# Editing a minibinder against a DUF86 domain-containing protein

This site on a bacterial DUF86 domain-containing protein offers little plain hydrocarbon. Its helices and loops scatter a few hydrophobic side chains among histidines, amides and charges of both signs. A binder must cover that surface while compensating the polar groups for the water they lose.

Target sequence: MRKEDIQTKIDAIFDNHEKLKFFSSKTYEEFTADFRNIDSALHRLQTSIQALLDIGSYIIASLGLRTPNTNAEIIDILNEAGYIPKDQVEKYKKMSQFRNRIVHLYNHIDTEMLYDILMNELDDIKEFYASLLNIIKQHE

Starting minibinder, 77 residues: NRKEIVREFIKLFKKERNKLLDYHDEYFDDFDEDDDEYSEEEKEAFRLFVAVFAIVASAHKGLRALLRALEEEEAKQ

Structure prediction before any mutation:
């Protein structure tokens, strides 16, 4: 298992995090004043969560664990293998669900809901990323 | 007053929108319209759900715009 195999995913997560943190420094009025802020935040949340799930799938395949049928199963499999603590599973599954809401309902995502995620949930993305990198380090 | 009535409808449509989000998470979370494993009946149910969600979300957004207009009207006093 090698960090360089997922380097594109890592780069996307870091670039997205920088931009999302910039949006979280704006007031609600400043954030919603430009539809391009909203579109960029939605895209960067979606692609960040997708990249995290893709890294999870890479780890599962590399360890020869069972094949996930859904994005949520990626988190279940990593928990079953002892890599993600049980008390984090629901949080990371909700992150996957939110990514699916963006994909399915993009034009109808409430701007107050989006801004609340920017203010309160970016650290959860960072935490999940750190957990996945720790797994990769353990098996280098 | 007018603002209070509009606030009550905002709360109502926010509540209904949140129920639809819970429904999405339970029934459509893993849905992929391009996946041949889903029947046409399932794909039609998903499309109907999105249409209903769009109506409710649009009503909520419209009620919030109405509240802002009423607030601006009072600020002119």
């Amino acid at each position: 298992m090698r960090k360089e195999d997922i380097q594109t995913k890592i780069d996307a997560i870091f670039d997205n995090h920088e931009k999302l943190k910039f949006f979280s420094s704006k007031t609600y009025e400043e954030f919603t004043a430009d539809f391009r802020n909203i579109d960029s935040a939605l895209h960067r949340l979606q692609t960040s969560i997708q990249a995290l799930l893709d890294i999870g799938s890479y780890i599962i395949a590399s360890l020869g664990l069972r094949t996930p049928n859904t994005n949520a199963e990626i988190i279940d499999i990593l928990n079953e293998a002892g890599y993600i603590p049980k008390d984090q599973v629901e949080k990371y599954k909700k992150m996957s669900q939110f990514r699916n809401r963006i994909v399915h309902l993009y034009n109808h995502i409430d701007t107050e809901m989006l801004y609340d995620i920017l203010m309160n949930e970016l650290d959860d993305i960072k935490e999940f990323y750190a957990s996945l990198l720790n797994i990769i380090k353990q098996h280098e | 007053n007018r603002k209070e009535i509009v606030r009550e409808f905002i709360k109502l449509f926010k509540k209904e929108r949140n129920k639809l989000l819970d429904y999405h998470d339970e029934y459509f979370d893993d849905f992929d319209e391009d996946d041949d494993e889903y029947s046409e009946e399932e794909k039609e149910a998903f499309r109907l759900f999105v249409a209903v969600f769009a109506i409710v979300a649009s009503a909520h957004k419209g009620l919030r715009a109405l509240l802002r207009a009423l607030e601006e009207e009072e600020a002119k006093q």

All structures and binding effects described here are computed, and none has been measured. Each mutant is made from and compared with the working design, the best so far. Edited residues always belong to the binder.

## Leucine 21 to glutamine, aspartate 25 to leucine, arginine 64 to tyrosine

In the binder's first helix, Leu21 rests on target Arg101 and Met113, while Asp25 touches Gln97 and pairs with Arg101. In the second, Arg64 forms salt bridges to target Asp110 and Glu112. Predicted affinity falls with these edits. Gln21 loses Met113, Leu25 keeps only Gln97, and Tyr64 just grazes Glu112. The missing salt bridges are a likely cost, though no edit is isolated.

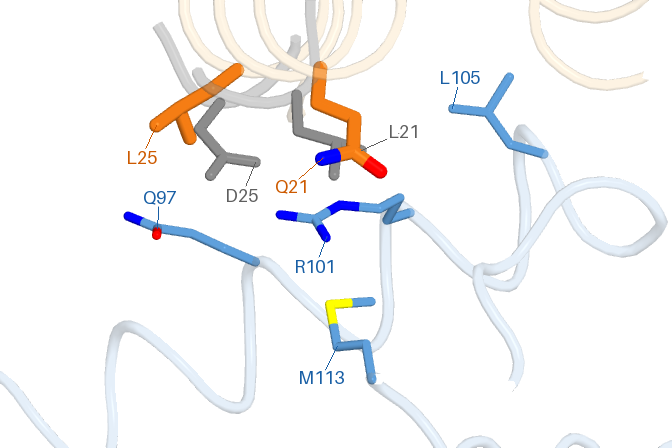
Leucine 21 to glutamine and aspartate 25 to leucine, with old side chains gray, new ones orange, and target Gln97, Arg101, Leu105 and Met113 blue. Only one of the repeated predictions is pictured each time, with dashes for its possible hydrogen bonds; the text follows the consensus of the predictions, so the two can differ.

## Histidine 24 to leucine, phenylalanine 53 to tryptophan

His24, in the first helix, nestles among target Asn100, Arg101, His104 and Leu105 and hydrogen-bonds to His104. Phe53, in the second, lies against target Leu105 and His108. The mutant is a far poorer predicted binder and has no reliable placement on the target. Leucine cannot make the hydrogen bond and tryptophan may be too bulky, so either could be responsible.

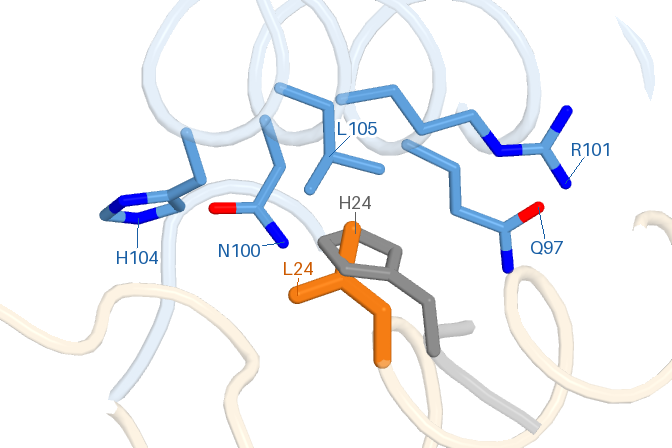
Histidine 24 to leucine, near target Asn100, Arg101, His104 and Leu105.

## Phenylalanine 46 to lysine

The ring of Phe46, in the second helix, leans on target His104. With lysine in its place, predicted binding is greatly reduced. Lys46 still reaches His104, which suggests that contact alone is insufficient: a flexible, charged chain probably covers the histidine less well than a flat aromatic ring.

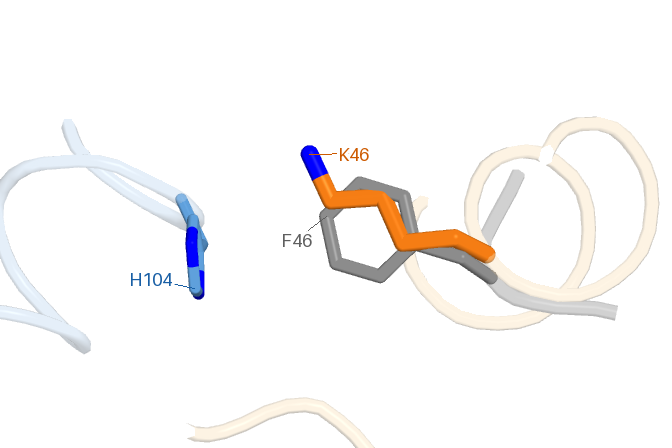
Phenylalanine 46 to lysine, beside target His104.

## Valine 50 to asparagine

Val50, a turn further along, only brushes target His104 and Leu105. The modelled interface deteriorates sharply with asparagine here. Asn50 makes the same faint contacts, so these do not explain the result. A short polar side chain that favors helices poorly may unsettle the binder itself.

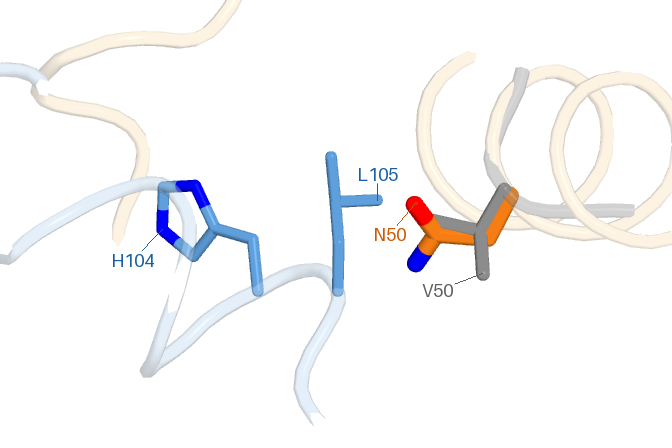
Valine 50 to asparagine, with target His104 and Leu105.

## Arginine 64 to lysine

Arg64 pairs with target Asp110 and Glu112 and also lies against the latter. Predicted affinity rises with lysine, and this mutant becomes the working design. Lys64 retains those interactions, while binder Arg17 stops packing against Asp110 but keeps its salt bridge. A positive charge suits this acidic patch, although the contacts do not show why lysine is preferred.

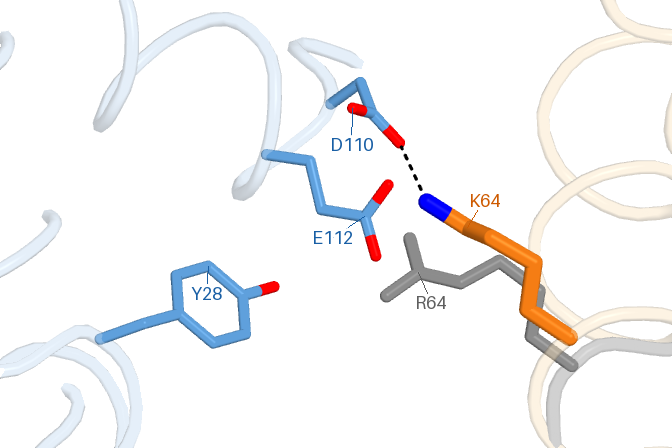
Arginine 64 to lysine, with target Tyr28, Asp110 and Glu112.

## Histidine 24 to tyrosine, aspartate 30 to leucine, valine 50 to glutamine

His24 hydrogen-bonds to target His104, Asp30 in the binder's loop touches target Thr70, and Val50 skims His104 and Leu105. Predicted affinity falls steeply, and no dependable binding arrangement emerges. Tyrosine may not fit the closely surrounded histidine position, but the other edits could contribute.

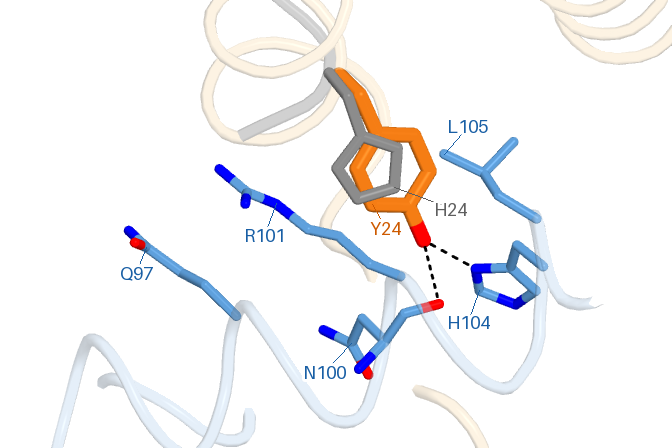
Histidine 24 to tyrosine, near target Asn100, Arg101, His104 and Leu105.

## Phenylalanine 28 to threonine, phenylalanine 53 to isoleucine, histidine 60 to arginine

Phe53 covers target Leu105 and His108. Phe28 in the first helix and His60 in the second lightly touch target His104 and Asp110, respectively. Predicted binding is much reduced, leaving the binder's position uncertain. Removing both phenylalanine rings may weaken packing at the interface and within the binder.

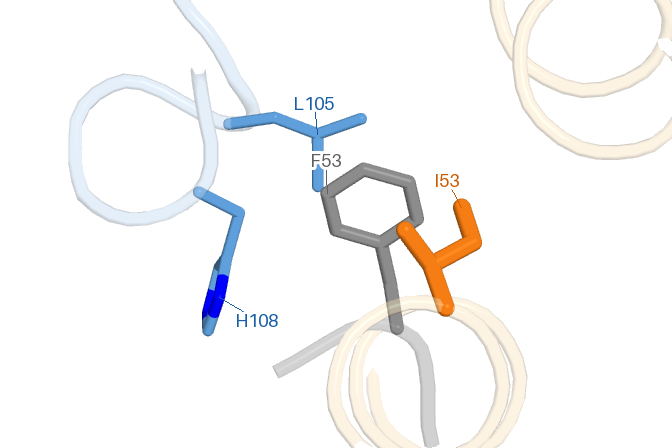
Phenylalanine 53 to isoleucine, beside target Leu105 and His108.

## Arginine 17 to tyrosine, aspartate 30 to glutamate

Arg17, in the first helix, forms a salt bridge with target Asp110, and Asp30 rests on target Thr70. The mutant is a better predicted binder, so both edits are carried forward. Tyr17 lies against Asp110 and hydrogen-bonds to the target backbone at His108 and Asp110. Glu30 keeps Thr70 and bonds to the backbone of target Asn71, while binder Ala57 gains contact with His108. These additions plausibly outweigh the lost salt bridge, but neither edit can be credited alone.

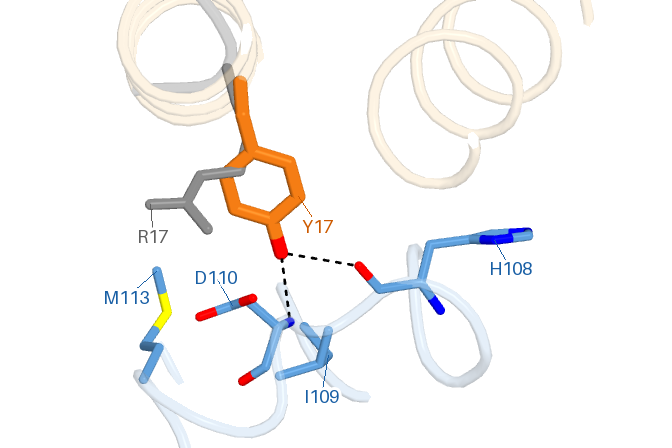
Arginine 17 to tyrosine, with target His108, Ile109, Asp110 and Met113.

## Aspartate 29 to arginine, phenylalanine 31 to tryptophan, phenylalanine 53 to valine

In the loop, Asp29 touches target Gln97 and bonds to Asn100 through both side chain and backbone, while Phe31's backbone bonds to target His104. Phe53 meets target Leu105 and His108. The modelled interface deteriorates greatly. Arg29 keeps only the backbone bond, and Glu30 loses target Asn71. Trp31 and Val53 retain their predecessors' partners. A disturbed loop and valine's smaller surface are both plausible costs.

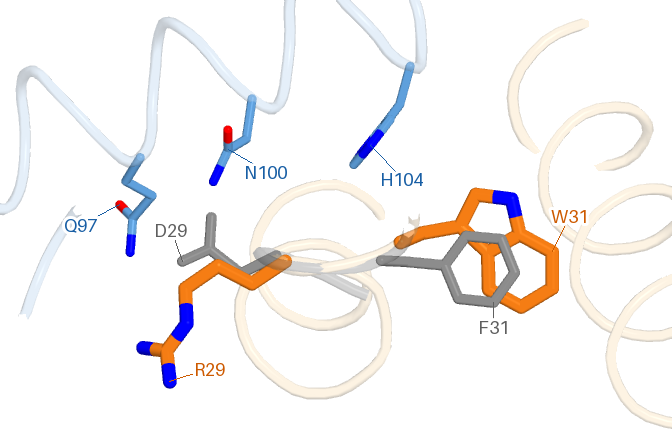
Aspartate 29 to arginine and phenylalanine 31 to tryptophan, with target Gln97, Asn100 and His104.

## Histidine 24 to asparagine, aspartate 25 to tryptophan, lysine 64 to histidine

His24 bonds to target His104, Asp25 pairs with target Arg101, and Lys64 with target Asp110 and Glu112. The result is a much poorer predicted binder that cannot be placed with confidence. Losing charge pairing in both helices, along with the ring at position 24, probably removes too much support.

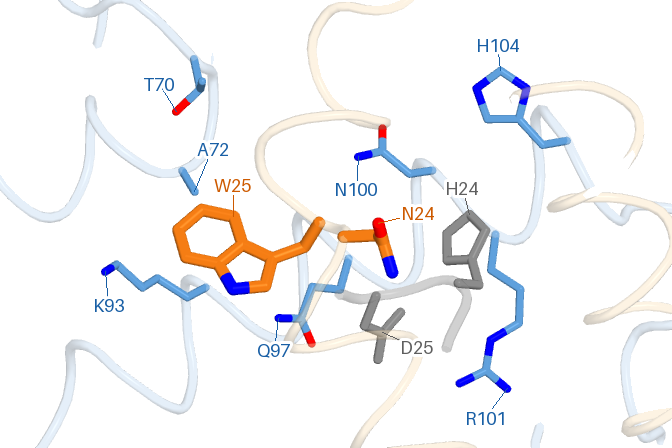
Histidine 24 to asparagine and aspartate 25 to tryptophan, near target Gln97, Asn100, Arg101 and His104.

## Aspartate 25 to glutamine, phenylalanine 28 to glutamine, alanine 54 to glutamine

Asp25 engages target Gln97 and Arg101, Phe28 grazes His104, and Ala54 in the second helix sits against target His108. Predicted affinity falls a long way, and the bound geometry is unresolved. Glutamine lacks aspartate's charge and may crowd His108 at position 54, though these effects cannot be separated from losing Phe28.

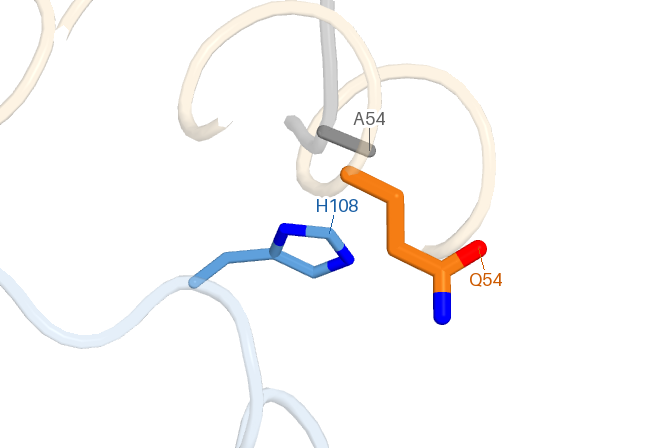
Alanine 54 to glutamine beside target His108, with the mutant laid onto the working design's pose.

## Lysine 61 to alanine

Lys61, in the second helix, makes no lasting contact with the target. Predicted binding is essentially unchanged with alanine, and the edit is not kept. Ala61 has no steady partner either, suggesting that this side chain contributes little.

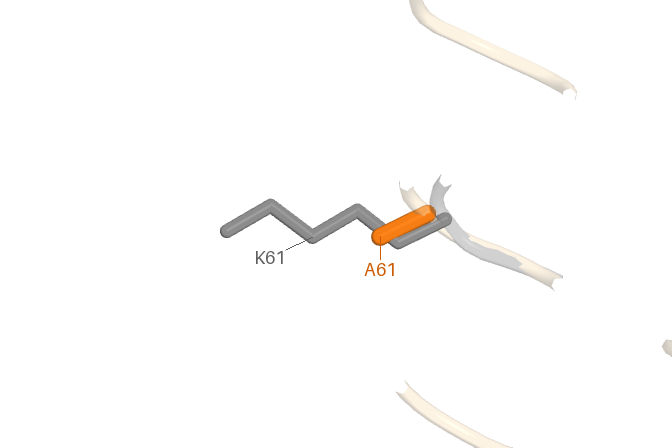
Lysine 61 to alanine, with no target residue near enough to draw.

## Valine 50 to lysine, serine 58 to aspartate

Val50 brushes target His104 and Leu105, while Ser58, in the same helix, has no consistent target partner. Predicted affinity stays about level, and the working design stands. Lys50 remains in faint contact, and Asp58 hydrogen-bonds to target His108. Lysine may suit the helix better than asparagine does, or the new bond may offset a cost at position 50.

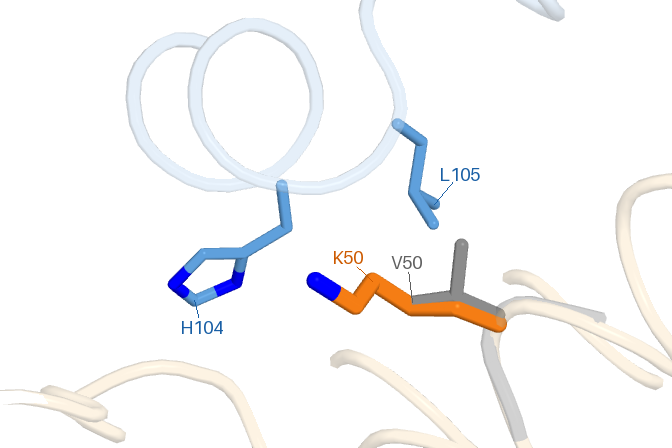
Valine 50 to lysine, with target His104 and Leu105.

## Leucine 21 to arginine, glutamate 30 to glycine, valine 50 to arginine

Leu21 contacts target Arg101 and Met113, Glu30 engages target Thr70 and Asn71, and Val50 skims His104 and Leu105. Predicted binding is sharply reduced. Arg21 loses Met113 and brings positive charge beside Arg101. Gly30 gives up both partners, and binder Asp29 loses target Gln97. Repulsion and a looser loop may outweigh Arg50's new hydrogen bond to the His104 backbone.

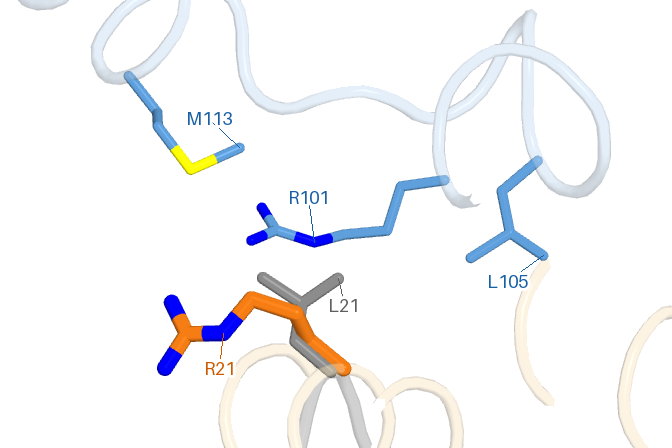
Leucine 21 to arginine, with target Arg101, Leu105 and Met113.

## Glutamate 30 to alanine, phenylalanine 46 to aspartate

Glu30 reaches target Thr70 and Asn71, and Phe46 covers target His104. The modelled interface deteriorates severely, with no trustworthy pose remaining. This fits a need for the ring at position 46, as the lysine mutant suggests, although shortening Glu30 may add to the loss.

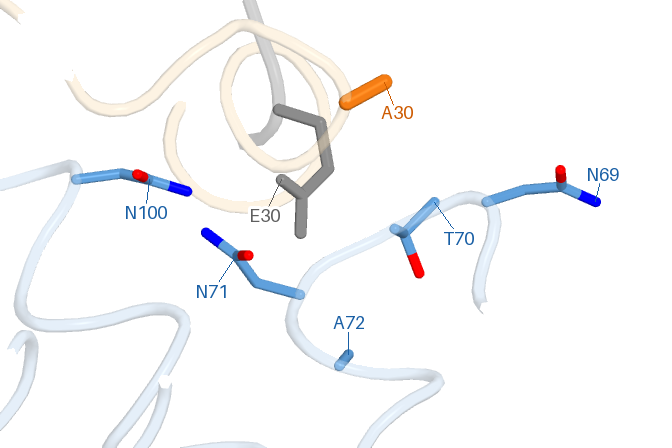
Glutamate 30 to alanine, near target Thr70, Asn71 and Asn100.

## Phenylalanine 28 to tyrosine, glutamate 30 to tyrosine

Phe28 scarcely meets target His104, while Glu30 lies on target Thr70 and bonds to the Asn71 backbone. This mutant is a poorer predicted binder. Tyr28 gains a hydrogen bond from its backbone to His104, but Tyr30 loses Asn71 and only grazes Thr70. The weakened loop contact may be the larger effect.

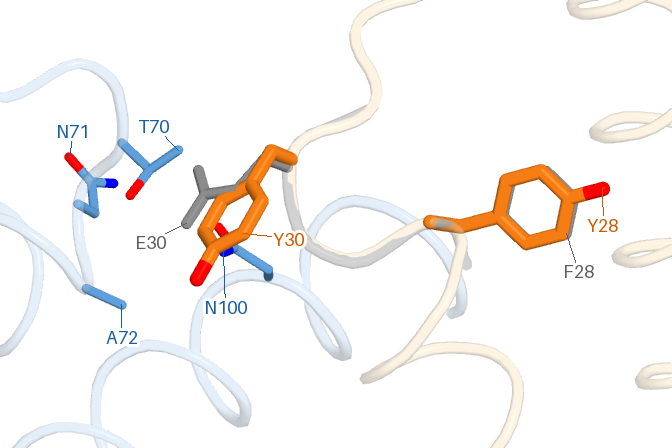
Phenylalanine 28 to tyrosine and glutamate 30 to tyrosine, with target Thr70, Asn71, Ala72 and Asn100.

## Leucine 12 to isoleucine, phenylalanine 31 to methionine, histidine 60 to phenylalanine

Leu12, in the first helix, has no stable target contact. Phe31 bonds through its backbone to target His104, and His60 just reaches target Asp110. The modelled interface improves, and all three edits are kept. Phe60 now packs against Asp110, Met31 preserves the backbone bond, and Ile12 still lacks a partner, while Glu30 loses its bond to target Asn71. Fuller packing by Phe60 is a plausible explanation, but no mutant isolates it.

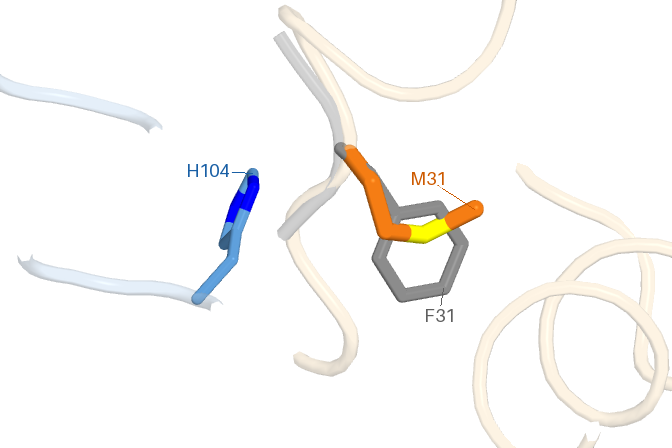
Phenylalanine 31 to methionine, beside target His104.

## What the target asks of a binder

The best design combines leucine 12 to isoleucine, arginine 17 to tyrosine, aspartate 30 to glutamate, phenylalanine 31 to methionine, histidine 60 to phenylalanine and arginine 64 to lysine. It is a far better predicted binder than the start, with a confidently modelled interface.

Its sequence: NRKEIVREFIKIFKKEYNKLLDYHDEYFDEMDEDDDEYSEEEKEAFRLFVAVFAIVASAFKGLKALLRALEEEEAKQ

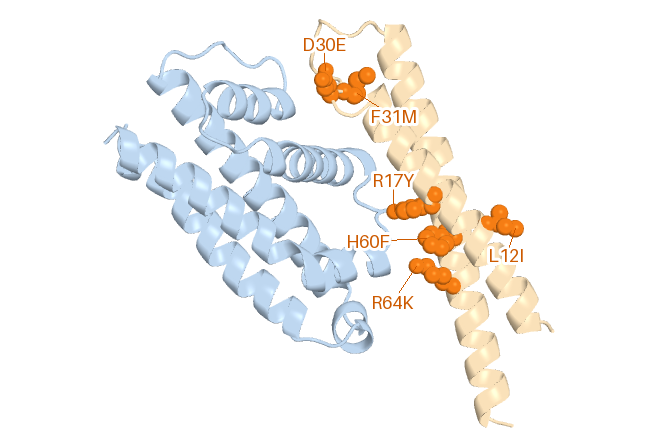
The whole final complex, with the target pale blue, the binder pale orange and side chains changed from the start as orange spheres.

The predictions favor rings around target His104, Leu105 and His108: a hydrogen-bonding histidine at binder position 24 and phenylalanines at 46 and 53, with small alanines at 54 and 57. Of these, only Phe46 is tested alone. They also favor matched charges, with Asp25 facing target Arg101 beside hydrophobic Leu21, and Lys64 facing target Asp110 and Glu112. Near that acidic patch, binder Tyr17 supplies hydrogen bonds to the target backbone and Phe60 adds packing. In the binder's loop, the favored arrangement has Asp29 bonding to target Asn100, Glu30 against Thr70, and the backbone at 31 bonding to His104.

The predictions argue against lysine at 46 and asparagine at 50. Less directly, the combined edits discourage positive charge beside target Arg101, bulk at binder position 54, and replacing His24, Phe53 or the acids at 25, 29 and 30 with unlike side chains.